The target was cell division protein ZapD from Sutterella.

Target sequence: MSTAEHLLYEFPCNEKIRTYLRLEALFQRFDWFCEQTSAIAHQAGISALFDLLDATARSDLRHELIQELERQRQRLIAKNASADPDMAAHLAEIGAAIQAVSDSVGRTTQSVRENQWLQIIRTRQSIAGGTCEFDLPQMHLWMNTAPEIRRRELQSYVSTLEPIRTGTMLLLRIFRANSHCQSLTAVNGTYQFSMNRNQNCALVQIWLPADSTVVPEVSANKYMLWIRFSRPDENHKLHLARTEEIPFRLGLCTPS

Starting minibinder sequence: GDDEDDEDDEDEERRRRNRARALELLEQAIEVLRDDDLSDEERVERMVALFRQFPADVGELHRKFFRSFRDMDISLEELIAALERIRAAVAR

Predicted complex (target, then binder):
């Protein structure tokens, strides 16, 4: 089989990593809409921006990012330079991310959150059909503006979140680079894994063949990881794959 | 009614046997976790081995409890208490 590809599922081990994974997904969704040319796609891009603003509204997010970036910087220093020939570049990248997040504290996102045009759109979007041209003629004008102008405006709004994007993506890259993988087989549609030597796990990765018909779910604490594999029926109802042996690859992403 | 419960009489007998098996395994897991002669690592490894023997029909119960825990801050005493709550729920 020359075309077997794998599908990756990632599960956070704590609330910090859950936030980082959610932000990654939201930025990817926004970027995709922004890259389109249609006015309807750019309108969906505004909705994706609102999701990003909501997900980044927590006042302690920047402090948590700085803390975790500093922790990873110290961990890299403690590894001793002999293991990584590019250590100086990695340390500089982490330092730059810390500085960018620190400089963004409390200033640039306020102007986007208080933008009156965006607030009008948000209010109208809560009503089914509320952005129709007879209810919001200003939106009709905007949707008939050149696609490049709309894209530039969207990029300007999201640029206030760029330090958060960069810090989040760097942390996820660091965690994914430290994946310890093994091949396992679930019996009766489940697998229980002892976390004794993985108590600092940040991220759980489950690799399945791309043509697999099962969906994994993960429950974890610092002692045990429990994985369940279910199969959707024709109505998308999930059934535990309890009569099957399911080969999979498990990756445990630790910050050490 | 004419819901799926009427077709599940054979499944109910199976669930009753599986429930008894799960209670036996939960008792053993709690005993292992409370054994002062075992290191914490040995307690966890034996608990996991017992959980691998759980019948599939009761697997949802402890997933519910693990979803409700803080991911990495649970103590062994908190784990034992959670398993005791699961045992009570299975026993009904």
């Amino acid at each position: 089989m020359s075309t077997a590809e794998h599908l990756l599922y990632e599960f956070p081990c704590n609330e910090k990593i859950r936030t980082y994974l959610r932000l990654e997904a939201l930025f990817q969704r926004f970027d995709w809409f922004c890259e389109q040319t249609s006015a309807i796609a750019h309108q969906a891009g505004i909705s994706a921006l609102f999701d990003l603003l909501d997900a980044t509204a927590r006042s302690d997010l920047r402090h948590e990012l700085i803390q975790e970036l500093e922790r990873q910087r110290q961990r890299l220093i403690a590894k001793n330079a002999s293991a990584d020939p590019d250590m100086a570049a990695h340390l500089a990248e982490i330092g730059a991310a810390i500085q960018a997040v620190s400089d963004s504290v409390g200033r640039t996102t306020q102007s986007v959150r208080e933008n009156q045009w965006l607030q009008i759109i948000r209010t109208r979007q809560s009503i089914a059909g509320g952005t129709c041209e007879f209810d919001l003629p200003q939106m009709h004008l905007w949707m008939n503006t050149a696609p490049e102008i709309r894209r530039r405006e969207l990029q300007s709004y999201v640029s206030t979140l760029e330090p958060i994007r960069t810090g989040t993506m760097l942390l996820l890259r660091i965690f994914r680079a430290n994946s310890h993988c093994q091949s396992l087989t679930a019996v009766n549609g489940t697998y229980q894994f002892s976390m004794n030597r993985n108590q600092n796990c940040a991220l759980v990765q489950i690799w399945l063949p791309a043509d697999s018909t099962v969906v994994p779910e993960v429950s974890a604490n610092k002692y045990m990881l429990w994985i369940r594999f279910s199969r959707p029926d024709e109505n998308h109802k999930l059934h535990l794959a309890r009569t099957e042996e399911i080969p999979f690859r498990l990756g445990l992403c630790t910050p050490s | 009614g004419d819901d799926e419960d009427d077709e599940d009489d054979e499944d109910e007998e199976r669930r009753r046997r599986n429930r008894a098996r799960a209670l036996e395994l939960l008792e053993q897991a709690i005993e292992v976790l409370r054994d002062d002669d075992l290191s914490d690592e040995e307690r966890v490894e034996r608990m996991v081995a017992l959980f691998r023997q759980f019948p599939a029909d009761v697997g949802e119960l402890h997933r519910k409890f693990f979803r409700s825990f803080r991911d990495m801050d649970i103590s062994l005493e908190e784990l034992i208490a959670a398993l005791e709550r699961i045992r009570a729920a299975v026993a009904r």

None of these binders was made or tested, and all structures and binding effects are predictions.

Under V48S/L79V, interaction with the target was predicted to be disfavoured relative to the starting baseline. Binder V48 in helix 2 had rested on target Q192, S194 and M224, and binder L79 in helix 4 on target Y223. The variant could not be placed reliably. Both mutations removed nonpolar bulk, so either may have loosened the fit.

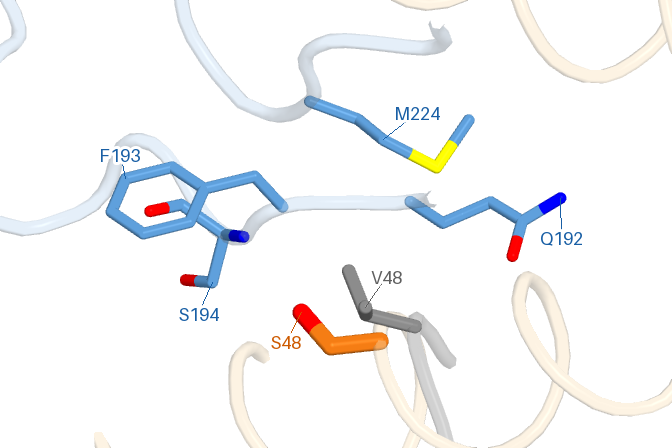
V48S is shown with the old side chain in gray, the new one in orange, and target Q192, F193, S194 and M224 in blue. Only one of the repeated predictions is pictured each time, with dashes for its possible hydrogen bonds; a bond that most other predictions lack is treated as absent in the text.

Modelled binding after R52T moved sharply downward from the baseline. Binder R52 in helix 2 had lain against target Q192 and hydrogen-bonded to its backbone. No dependable complex emerged, but threonine was probably too short to do the same.

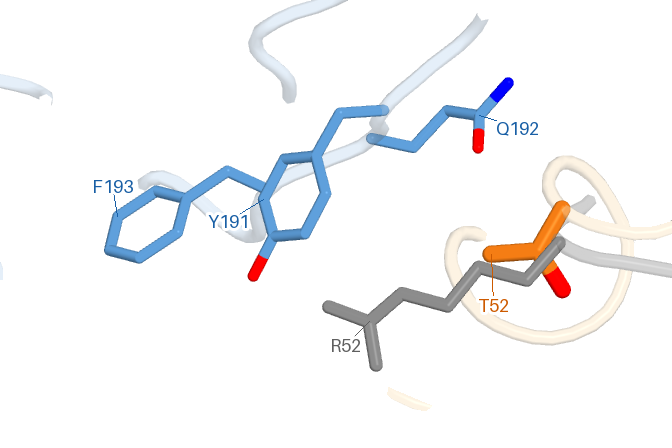
R52T is shown with target Y191, Q192 and F193.

The E41R/A56L variant was predicted to engage the target far less strongly than the baseline did. Binder E41 in helix 2 had contacted target N196, including through a backbone hydrogen bond, and binder loop residue A56 had touched target R242. With the binding mode uncertain, the charge reversal and the added bulk both remained possible causes.

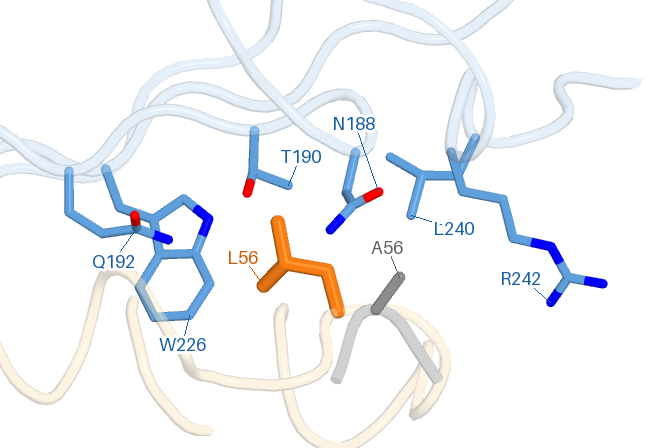
A56L is shown with target N188, L240 and R242 among its neighbours.

Once V48T/M72E was introduced, the computed interaction weakened greatly. Binder loop residue M72 had nestled against target C13, N221 and K222. Burying a charge there may have been costly, as may adding a hydroxyl at binder position 48, near target M224. There was no reliable structure to check either idea against.

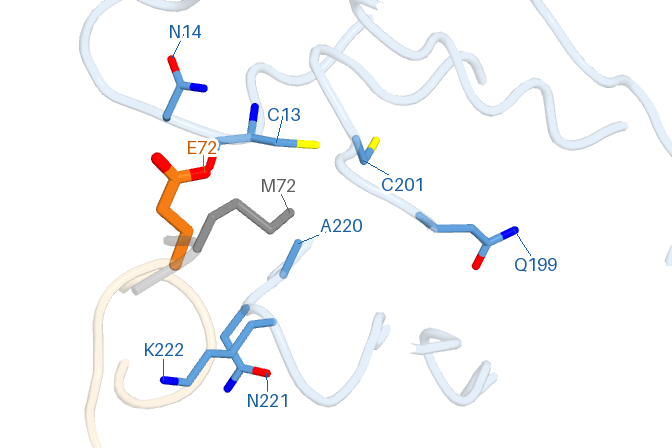
M72E is shown with target C13, N221 and K222.

Introducing D57W/H62F lowered predicted binding by a wide margin. Binder loop residue D57 had formed a salt bridge with target R242, and binder H62 in helix 3 had leaned on target W226. The variant's placement was unresolved, though two hydrophobic rings plausibly suited this arginine-bearing part of the target poorly.

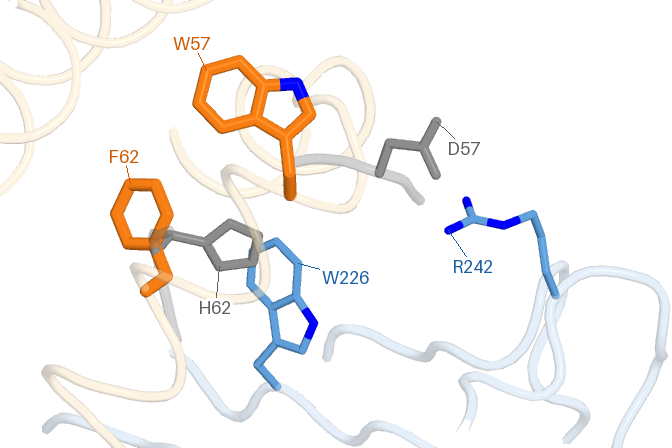
D57W/H62F is shown with target W226 and R242.

Under E45R, the modelled interaction was disfavoured. Binder E45 in helix 2 had hydrogen-bonded to target S194 and N196. An arginine side chain cannot accept hydrogen bonds as glutamate does, which may explain the loss, although the complex was too uncertain to inspect.

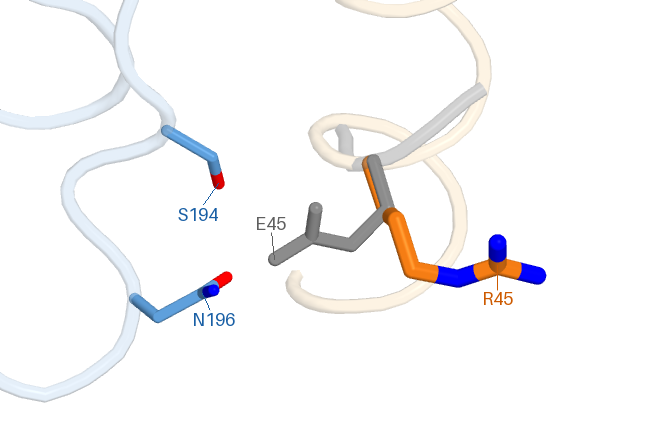
E45R is shown with target S194 and N196.

Predicted binding after H62E/L76F moved sharply upward, and this variant became the baseline. Where binder H62 had only leaned on target W226, E62 hydrogen-bonded to it, formed a salt bridge with target R228 and contacted target T190 and L240. Binder F76 in helix 4 kept leucine's packing and backbone hydrogen bond with target Y223. Elsewhere, binder R52 gained a hydrogen bond to target Y191. The new charge pair offered the likeliest explanation, but neither mutation was tried alone.

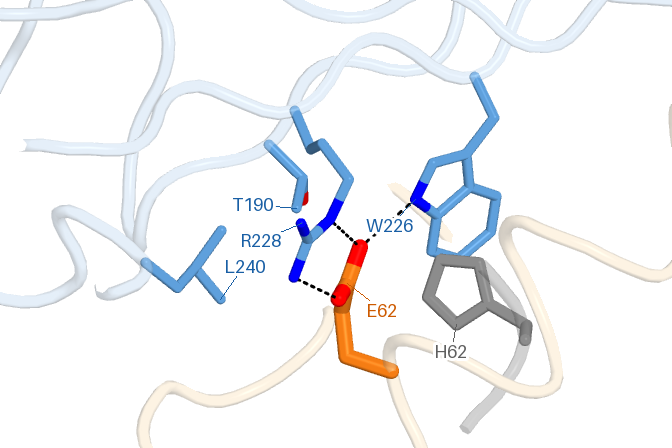
H62E is shown with target T190, W226, R228 and L240.

The S75D variant was predicted to engage the target much less strongly than the new baseline did. Binder loop residue S75 had only grazed target Y223, and the variant gave no trustworthy complex, so the contacts did not explain the drop.

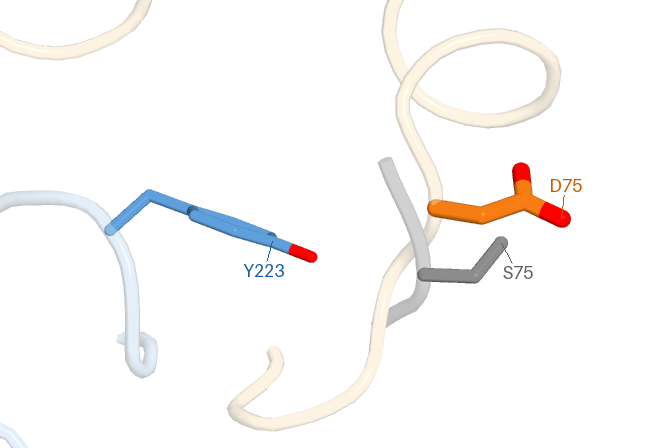
S75D is shown with target Y223.

Once F69H/S75E was introduced, the modelled interaction weakened markedly. Binder F69 in helix 3 had covered target M224 and W226 and shared a backbone hydrogen bond with target N221. H69 gave these up for a backbone hydrogen bond to target S219, while binder E75 formed a salt bridge with target K222. The new polar contacts apparently could not replace the hydrophobic packing, though an acid at position 75 may have carried its own cost, as in S75D.

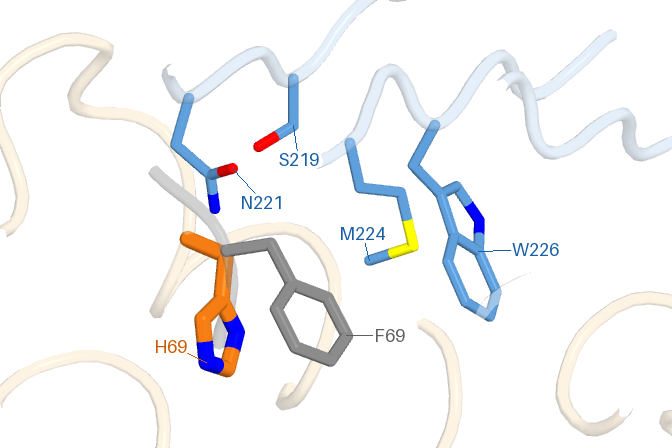
F69H is shown with target S219, N221, M224 and W226.

Introducing R52W/F69I greatly lowered computed binding. Binder W52 lay against target V187 and Y191 but lacked arginine's hydrogen bonds to target Y191 and Q192. Binder I69 still reached target M224 and W226, while binder E45 lost its bond to target S194. The missing hydrogen bonds and the loss of the ring at position 69 could both have contributed.

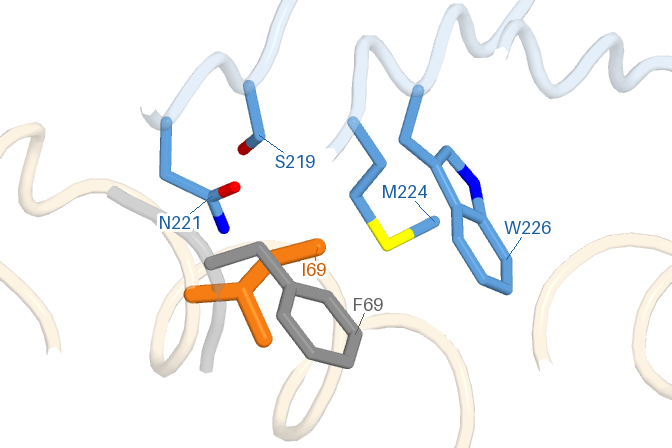
F69I is shown with target S219, N221, M224 and W226.

Under E45L/M72F, interaction was predicted to be strongly disfavoured. Binder L45 merely brushed target S194, with both of glutamate's hydrogen bonds gone. Binder F72 stayed on target C13 and N221 and added N14 and K222, but the binder's helix 4 lost contacts with target Y223. Together with E45R, this suggested a need for a hydrogen-bond acceptor at position 45, without ruling out harm from M72F.

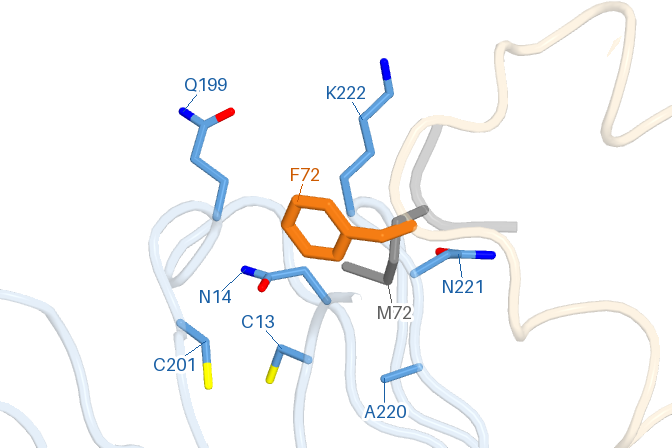
M72F is shown with target C13, N14, N221 and K222.

Modelled binding after V44Q moved downward from the baseline. Binder V44 in helix 2 had sat against target N196 and Y223. Q44 hydrogen-bonded to target S194 and the backbone of M195 and Y223, and binder D40 gained a salt bridge with target R197. However, binder E41 and E45 both let go of target N196, so the longer polar side chain seemed to make its bonds at its neighbours' expense.

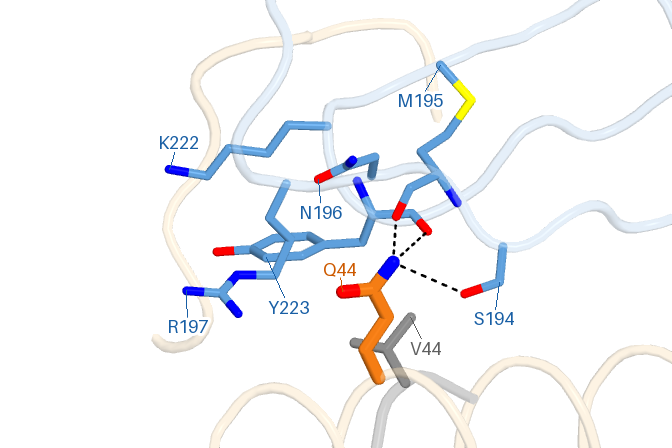
V44Q is shown with target S194, M195, N196, R197 and Y223.

The F66W variant was computed to engage the target less strongly than the baseline did. In binder helix 3, either ring spanned target E217, V218, S219, W226 and R228, and only binder R52's packing against target Y191 was lost. The contacts gave no clear reason, though the larger ring may have fitted less well.

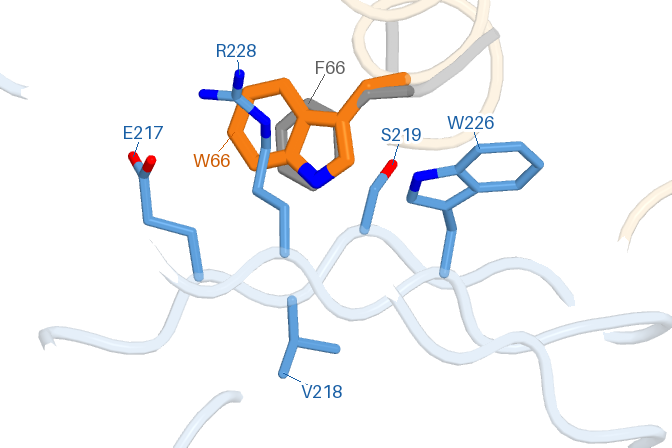
F66W is shown with target E217, V218, S219, W226 and R228.

Once E41N/L79V was introduced, the predicted interaction weakened severely. Binder N41 kept the contacts with target N196, and binder V79 still touched target Y223. Farther off, binder R52 and F54 lost their packing against target Y191 and W226, respectively. The shorter side chains may have shifted how the binder sat, but their own contacts did not account for so large an effect.

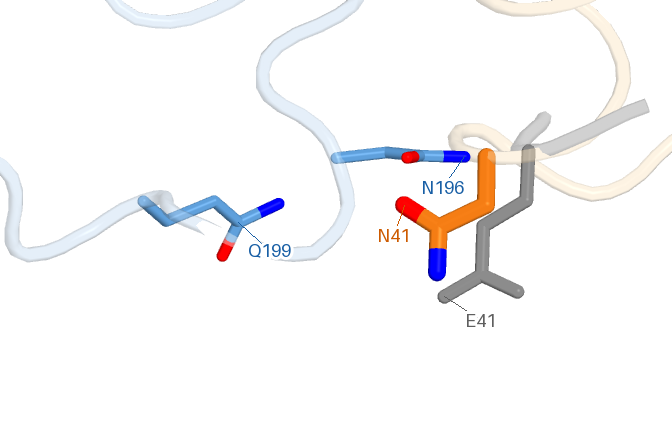
E41N is shown with target N196 and Q199.

Introducing F51D/S75Q lowered modelled binding steeply. Binder F51 in helix 2 had pressed against target Q192, M224 and W226, whereas binder S75 had made little contact. No convincing complex emerged. A carboxylate on that largely nonpolar patch was a likely cause, but S75D had shown that position 75 could matter too.

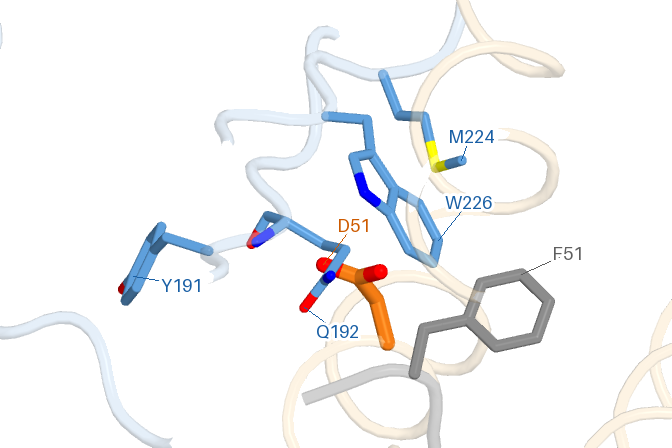
F51D is shown with target Y191, Q192, M224 and W226.

Under R70A, interaction was predicted to be favoured, and the mutation joined H62E/L76F in the baseline. This binder loop position only skimmed target S219 and A220, before and after. Its neighbour F69 gained a backbone hydrogen bond to target N221, while binder M72 stopped packing against target A220. The benefit was probably indirect, perhaps because a small side chain let the loop settle along the target strand.

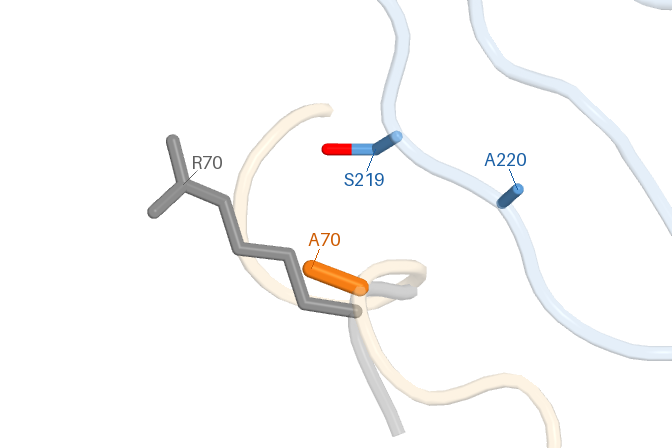
R70A is shown with target S219 and A220.

The I74D/S75F variant was predicted to engage the target far less strongly than that baseline did. Binder loop residue I74 had rested on target N221 and Y223, whereas D74 held no lasting contact. Binder F75 reached target N221, Y223 and M224, but binder M47 lost target M224 and binder E45 lost its bond to target N196. The loop may have rearranged to expose the acid and bury the ring, disturbing helix 2.

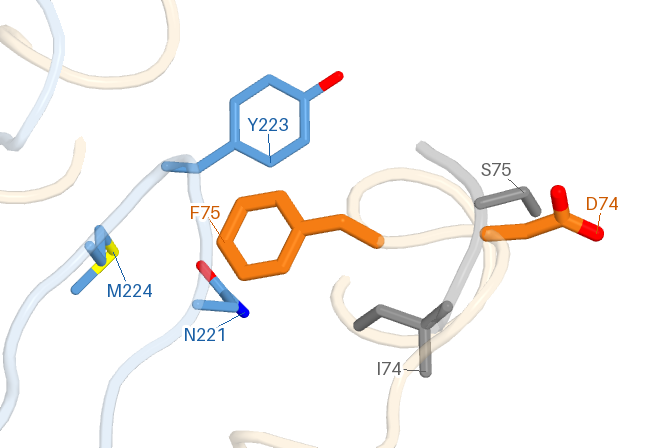
I74D/S75F is shown with target N221, Y223 and M224.

The best design overall carried H62E/R70A/L76F. It had a confidently modelled interface and was predicted to bind far better than the starting binder.

Final sequence: GDDEDDEDDEDEERRRRNRARALELLEQAIEVLRDDDLSDEERVERMVALFRQFPADVGELERKFFRSFADMDISFEELIAALERIRAAVAR

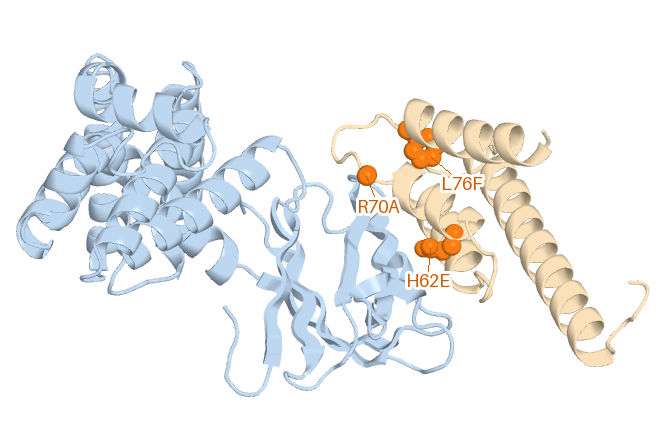
The whole final complex is shown with the target in pale blue, the binder in pale orange and the H62E/R70A/L76F side chains as orange spheres.

The predictions favoured a binder that covered the target's strands around M224 and W226 with hydrophobic side chains, supplied here by M47, V48, F51, F66 and F69. Binder V44, I74, F76 and L79 extended that cover to target Y223, and binder M72 to target C13 and N221. Around this core, the preferred polar residues were E62 facing target R228 and W226, E45 accepting hydrogen bonds from target S194 and N196, and a long donor, R52, reaching target Y191. Alanine was preferred to arginine at binder position 70.

Single mutations argued against threonine at binder position 52, arginine at 45, glutamine at 44, tryptophan at 66 and aspartate at 75. Paired mutations argued, less directly, against putting acids at nonpolar positions 51, 72 and 74, or replacing V48, F69 or L79. Every variant that replaced S75 fared much worse, and extra contacts generally brought no predicted gain when they displaced existing ones.